Notebook: Nanobody Changes Against a 2'-5' RNA Ligase Family Protein

The target is a 2'-5' RNA ligase family protein from Coprobacillaceae, and the binder is a nanobody; residues are numbered sequentially along each chain shown.

Target sequence: MYHLSLYFDEKTTKQLQTYQIHLSQSLKPTVHLTLIRFDSHHLDWIIQELDNLLKEYRIFELYFVSLGSLQAKHLFIQPVYHASLHDLMKKIDLIIKCDPSVHLSSYYQFLNWLPHVTIARNQNRQQITQNFSLLNQQFKPFKGKVTQIRLTHLQPYQEIKVWNLR
Starting nanobody sequence: QVQLQESGGGLVQPGGSLRLSCAASGSTSPPYAMGWYRQDPGKGRELVALINNRGRTLYAGSVKGRFTISRDNAKNTVYLEMSSLKPEDTAVYYCNAVQSSGRYSSENFWGQGTQVTVSS

All structures and binding outcomes below were computed, not measured.

1. Trial 1 made two changes to the starting nanobody, L58I and S105G. Flag on L58I with S105G: possible affinity gain, by prediction, and the pair became the incumbent. L58, in CDR2, had packed on the target's H42 and W45, and I58 kept both contacts. S105, in CDR3, had packed on the target's F110; G105, with no side chain, only sat near F110 and D93. Elsewhere, binder N52 now packed on W45 and N108 on K97, while L50 let go of W45. The branched isoleucine may simply suit the greasy patch at W45, but the two changes were never separated.

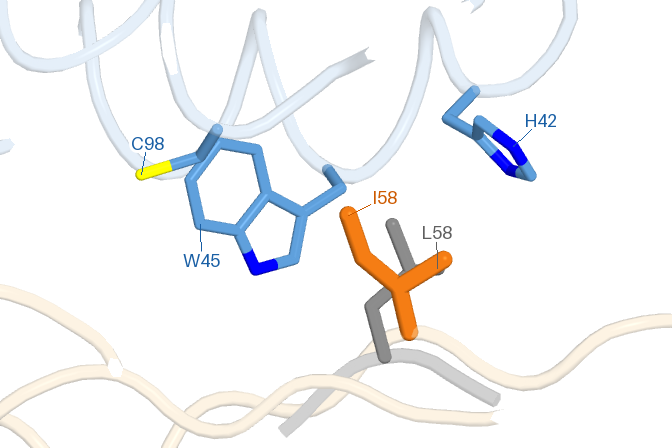
Close-up of L58I, with the old side chain in gray, the new one in orange and target residues H42, W45 and C98 in blue. In every panel, a dashed line is a polar contact in that particular model; the text follows the consensus of the predictions, so the two can differ.

2. Trial 2 made a single change to the incumbent, Y104F in CDR3. Think of Y104F as a predicted downgrade to binding; the incumbent stayed. Y104 had packed on the target's L111, and F104 packed on the same residue, so the listed contacts do not explain the loss. The only chemical difference is the missing hydroxyl, which leaves a less polar ring. A plausible inference is that this polar group was useful at the edge of the interface.

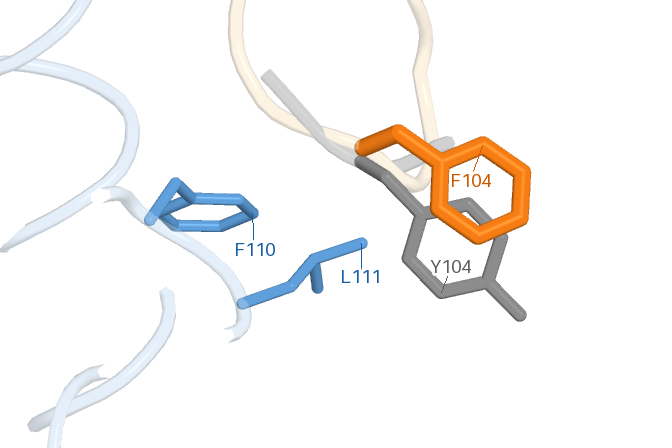
Close-up of Y104F beside target residues F110 and L111.

3. Trial 3 changed three CDR3 positions of the incumbent together: R103V, G105L and N108D. Computationally, the binder carrying R103V, G105L and N108D bound far less favorably than the incumbent, which was kept. Before the changes, R103 sat near the target's H86, G105 lay close to D93 and F110, and N108 packed on K97. The variant gave no pose reliable enough to read new contacts from. Leucine is much larger than glycine, so crowding at 105 is one possible cause, but the trial cannot say which change did the harm.

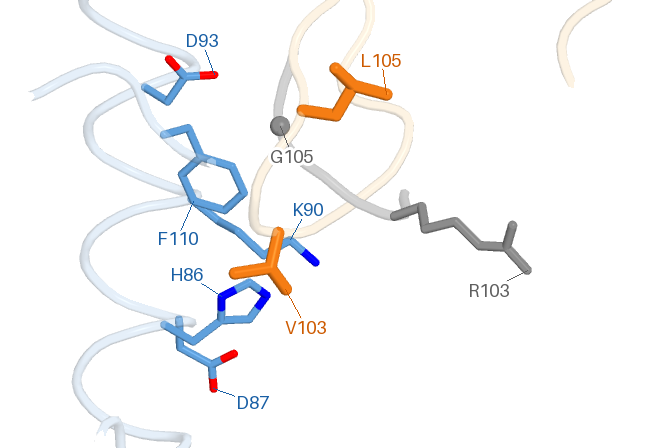
Close-up of R103V and G105L, the variant laid onto the earlier design's pose, with target residues H86, D87, K90, D93 and F110.

4. Trial 4 also changed three CDR3 positions of the incumbent: S100A, Y104L and G105D. The modeled complex suggests that this trio loosens binding to the target relative to the incumbent, which stayed in place. A100 remained near the target's L94, as S100 had been. L104 kept the packing on L111 and added H86 and F110, while D105 packed on F110. Binder R56, over in CDR2, stopped packing on E49. More packing therefore did not bring a better prediction. One possible reason is that D105 put a negative charge against a greasy ring, in a spot already close to the acidic D93.

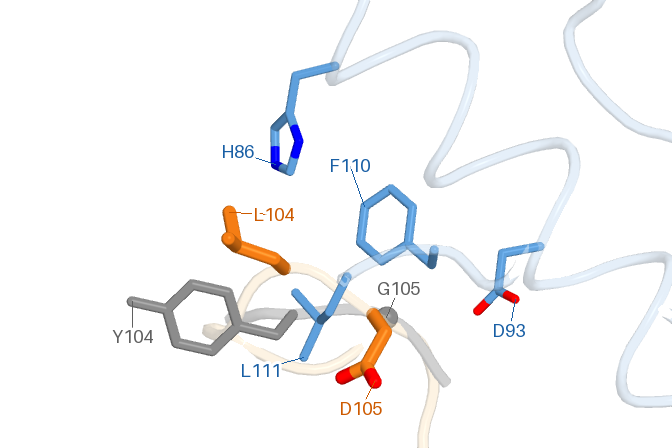
Close-up of Y104L and G105D with target residues H86, D93, F110 and L111.

5. Trial 5 paired a CDR2 change with a CDR3 change on the incumbent: R54W and S106V. Predicted affinity after R54W and S106V stands far below that of the incumbent, which was retained. R54 had hydrogen-bonded to and packed on the target's N52. S106 had hydrogen-bonded to D93 through both its backbone and its side chain, and had packed on L94 and K97. No trustworthy pose came back for the variant, so the fate of these contacts is unknown. Both new side chains are bulkier in their own way and less polar, which may have disturbed a polar stretch; the blame cannot be divided.

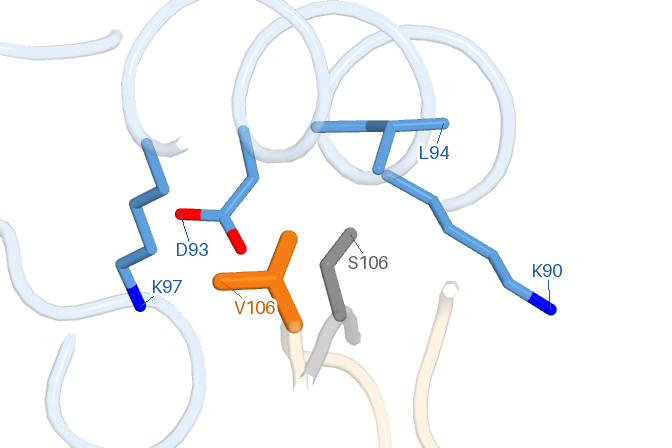
Close-up of S106V with target residues K90, D93, L94 and K97.

6. Trial 6 made one change to the incumbent, N108H, near the end of CDR3. Flag on N108H: possible affinity gain, as modelled, and the histidine variant became the incumbent. N108 had packed on the target's K97. H108 instead used its side chain to hydrogen-bond to the backbone of K97, while binder V98 gave up its own packing on that lysine. Histidine is polar as well as aromatic, so the likely benefit is the new hydrogen bond, which appears to outweigh the lost packing.

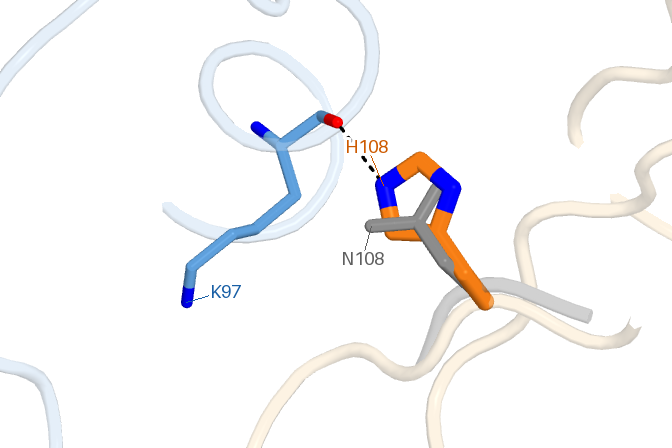
Close-up of N108H beside target residue K97.

7. Trial 7 made two changes to the new incumbent, R56S in CDR2 and S106A in CDR3. Think of R56S with S106A as a predicted neutral edit for binding; the incumbent stayed. R56 had packed on the target's W45, Q48 and E49, with a hydrogen bond to Q48 and a salt bridge to E49. S56 lost the salt bridge but hydrogen-bonded to all three residues. A106 lost the serine side chain's hydrogen bonds to D93 and the backbone of L94, yet its own backbone bonded to D93 and K97, and it still packed on D93, L94 and K97. Binder Y32 lost its hydrogen bond to E49, and N52 its packing on W45. Gains and losses may roughly have cancelled.

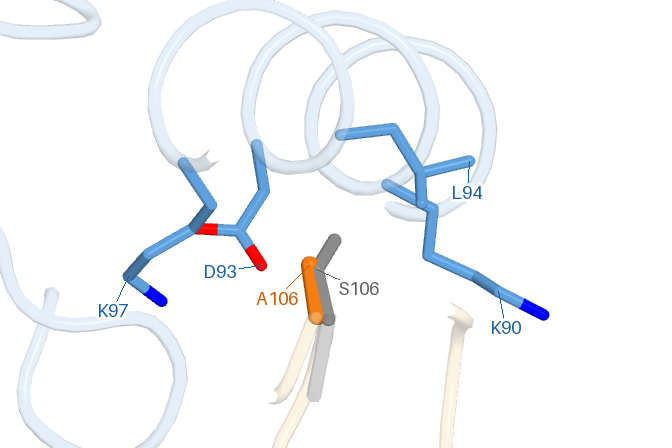
Close-up of S106A with target residues K90, D93, L94 and K97.

8. Trial 8 combined three changes on the incumbent: N52Q and Y59D in CDR2, and G102Y in CDR3. Computationally, the binder carrying N52Q, Y59D and G102Y bound far less favorably than the incumbent, which was kept. N52 had packed on the target's W45 and hydrogen-bonded to E49. Y59 had sat near H42, and G102 near H86, K90 and F110. No dependable pose emerged for the variant. Y102 is far larger than the glycine it replaced, and Q52 is longer than asparagine, so crowding is a fair suspicion, though not one this trial can pin to a position.

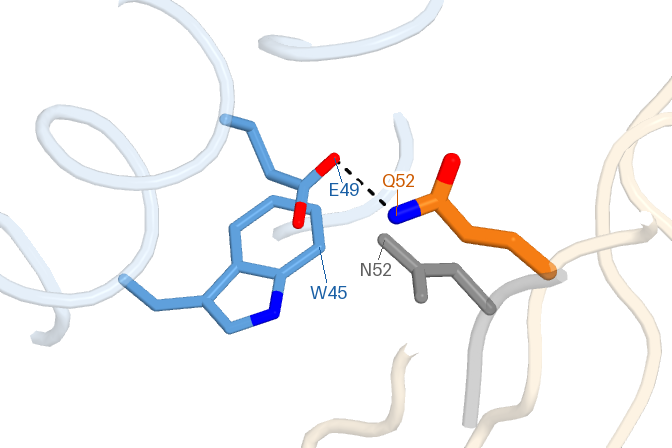
Close-up of N52Q with target residues W45 and E49.

9. Trial 9 made one change to the incumbent, N52Y in CDR2. The modeled complex suggests that N52Y greatly loosens binding to the target compared with the incumbent, which stayed. N52 had combined packing on the target's W45 with a hydrogen bond to E49; Y52 gave no reliable pose in which to look for either. Because this change stood alone, the predicted loss belongs to it. Tyrosine is much larger than asparagine, and the probable reason is that the space at 52 is too tight for its ring.

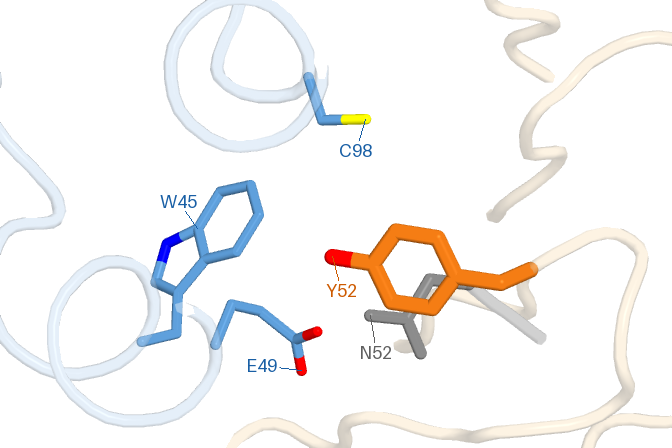
Close-up of N52Y with target residues W45, E49 and C98.

10. Trial 10 made three changes to the incumbent: N52S and N53I in CDR2, and S106A in CDR3. Predicted affinity after N52S, N53I and S106A stands above that of the incumbent, and the triple variant replaced it. S52 kept the hydrogen bond to the target's E49 but not the packing on W45. Position 53 had no steady target contact before or after. A106 kept its backbone hydrogen bond to D93 and its packing on D93, L94 and K97, while the serine side chain's hydrogen bonds disappeared. Nearby, binder A33 packed on C98, and L50 moved its packing from C98 to W45. The smaller side chain at 52 may have let these neighbors settle, but the gain belongs to the set.

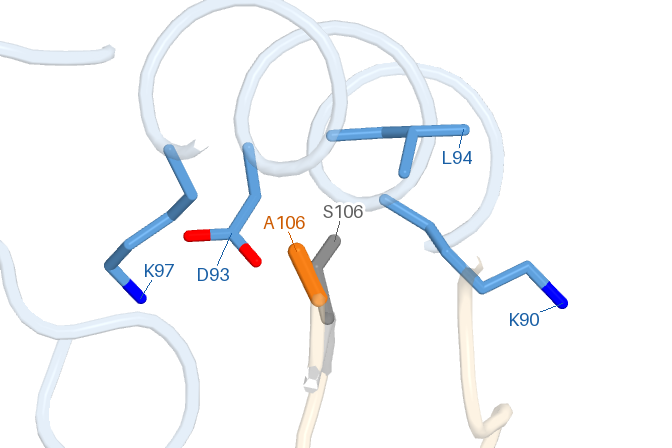
Close-up of S106A with target residues K90, D93, L94 and K97.

11. Trial 11 changed three positions of the new incumbent: I58T in CDR2, with Q99V and A106M in CDR3. Flag on I58T, Q99V and A106M: possible affinity loss, predicted to be large, so the incumbent stayed. I58 had packed on the target's H42 and W45, Q99 had sat near L94, and A106 had held D93 by a backbone hydrogen bond while packing on D93, L94 and K97. The variant yielded no pose worth interpreting. T58 is more polar than isoleucine and M106 longer than alanine; either could plausibly hurt, and the trial does not separate them.

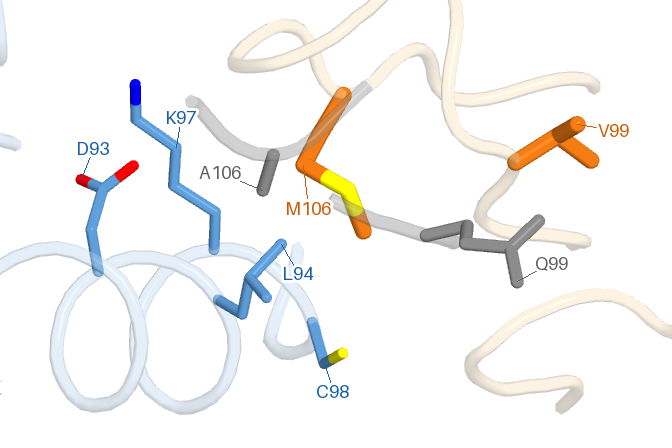
Close-up of A106M and Q99V with target residues D93, L94, K97 and C98.

12. Trial 12 made three changes to the incumbent: R54S and T57W in CDR2, and G102E in CDR3. Think of R54S, T57W and G102E together as a predicted neutral edit for binding; the incumbent was kept. R54 had packed on the target's N52, whereas S54 hydrogen-bonded to E49. W57 stayed merely close to W45, as T57 had been. G102 had only neared H86, K90 and F110, but E102 hydrogen-bonded to H86 and formed a salt bridge with K90. That pairing of opposite charges makes sense, yet it brought no predicted net gain, and the contacts do not show what offset it.

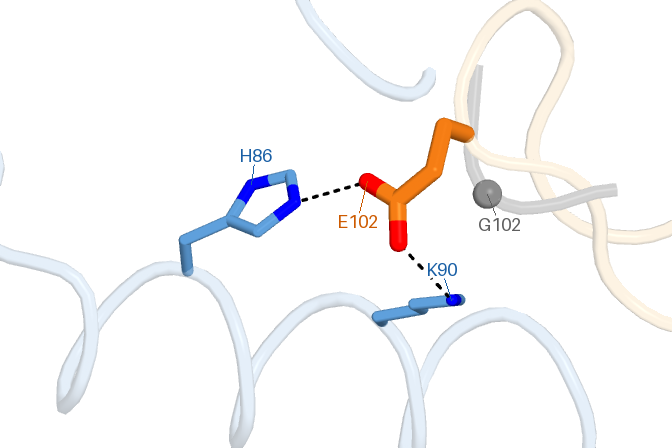
Close-up of G102E with target residues H86 and K90.

13. Trial 13 made one change to the incumbent, R103M in CDR3. Computationally, the binder carrying R103M bound comparably to the incumbent, which stayed. R103 had sat near the target's F110 and L111 without a firm contact, and M103 did the same. Swapping a charged side chain for a greasy one made no predicted difference, probably because little at this position depends on the side chain.

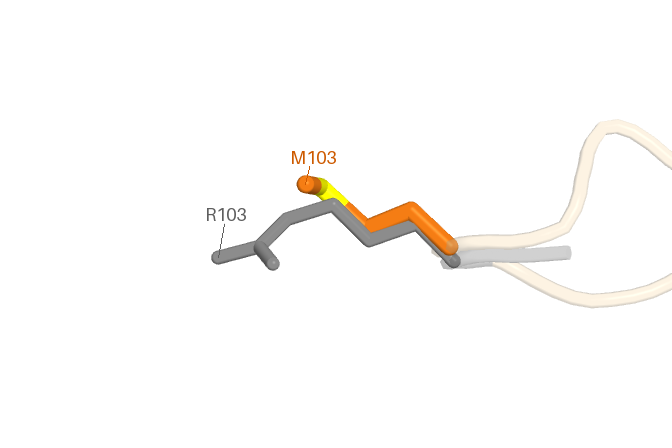
Close-up of R103M, where no target residue is close enough to be drawn.

14. Trial 14 returned to the same position of the incumbent with R103Q. The modeled complex suggests that R103Q does not change binding to the target relative to the incumbent, which again stayed. Q103, polar but uncharged, remained near F110 and L111 with no firm contact, just as R103 had. Its chemistry differs from both arginine and methionine, so the likeliest reading is still that the side chain here matters little.

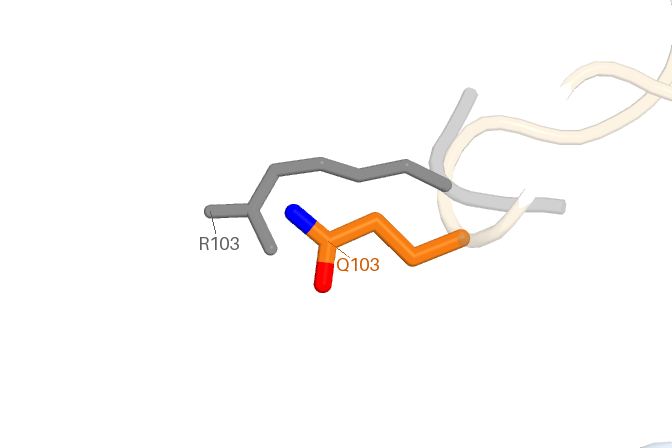
Close-up of R103Q, where no target residue is close enough to be drawn.

15. Trial 15 changed three positions of the incumbent: Y32W in CDR1, with G102Y and A106F in CDR3. Predicted affinity after Y32W, G102Y and A106F stands far below that of the incumbent, which was retained. Y32 had hydrogen-bonded to the target's E49 and packed on L94, I95 and C98. G102 had lain near H86, K90 and F110, and A106 had made its backbone hydrogen bond to D93 amid close packing. The variant's pose could not be trusted. All three replacements are larger, so crowding is the natural inference, without a single culprit.

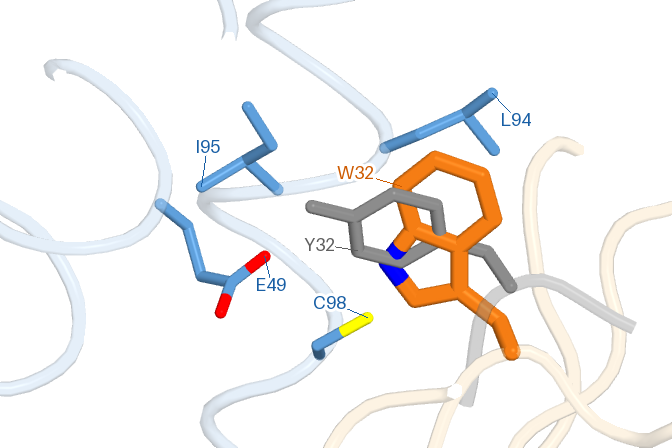
Close-up of Y32W with target residues E49, L94, I95 and C98.

16. Trial 16 made two changes to the incumbent, I58D in CDR2 and A106F in CDR3. Flag on I58D with A106F: possible affinity loss, again predicted to be large, and the incumbent stayed. I58 had packed on the target's H42 and W45; A106 had packed on D93, L94 and K97 and hydrogen-bonded to D93 through its backbone. No believable pose was found for the variant. A charged D58 is a poor match for greasy packing on W45, and F106 is far bulkier than alanine, but their shares of the loss remain unknown.

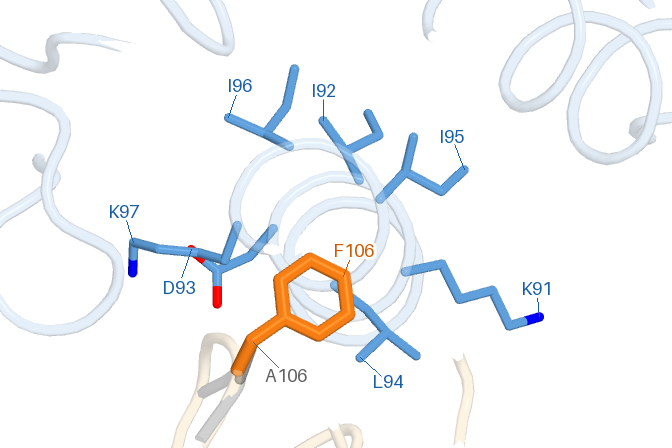
Close-up of A106F, the variant laid onto the earlier design's pose, with target residues K91 to K97.

17. Trial 17 made one change to the incumbent, R54Y in CDR2. Think of R54Y as a predicted neutral edit for binding; the incumbent stayed. R54 had packed on the target's N52, and Y54 packed on it too. The shared contact may be why an aromatic ring could replace a charged chain without a predicted cost.

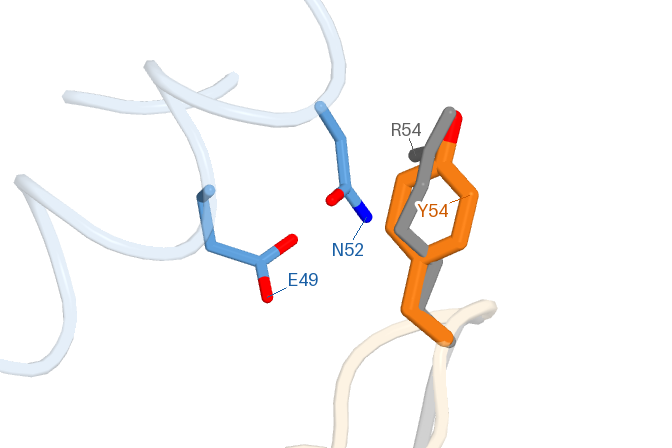
Close-up of R54Y with target residues E49 and N52.

The best design overall was the one from trial 10, carrying L58I, S105G, N108H, N52S, N53I and S106A. It was predicted to bind far better than the starting nanobody, with a confidently modelled interface.

Final nanobody sequence: QVQLQESGGGLVQPGGSLRLSCAASGSTSPPYAMGWYRQDPGKGRELVALISIRGRTIYAGSVKGRFTISRDNAKNTVYLEMSSLKPEDTAVYYCNAVQSSGRYGAEHFWGQGTQVTVSS

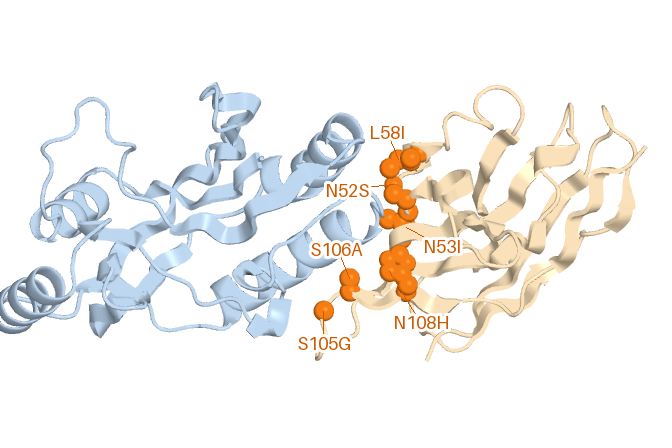
The whole final complex, with the target pale blue, the binder pale orange and the side chains that differ from the start shown as orange spheres.

What this target wants, as far as the predictions go, is a nanobody that fits closely around W45, E49, L94 and C98 and reaches D93 and K97 with CDR3. At 58, they favor a greasy, branched side chain against H42 and W45; threonine and aspartate appeared only in failing combinations. At 52, they favor a small polar residue that can hydrogen-bond to E49. Tyrosine there was costly on its own, and glutamine failed in company. At 106, small residues are favored: serine and alanine both worked, while valine, methionine and phenylalanine each appeared only in heavily losing sets. At 108, histidine bonding to the backbone of K97 is favored over asparagine. At 104, tyrosine is favored over phenylalanine, and leucine did not help in its combination.

Y32, against E49 and L94, is best left alone, though tryptophan was tried only alongside other changes. R56 offers E49 a salt bridge, but serine was tolerated there beside S106A. Positions 54 and 103 look forgiving, so they are weak places to seek gains. At 102, a glutamate can pair with K90 without a predicted net benefit, and tyrosine appeared only in poor combinations. The predictions advise against adding bulk at 52 and, less certainly, at 102, 105 and 106, and against putting polar or charged groups where I58 meets W45.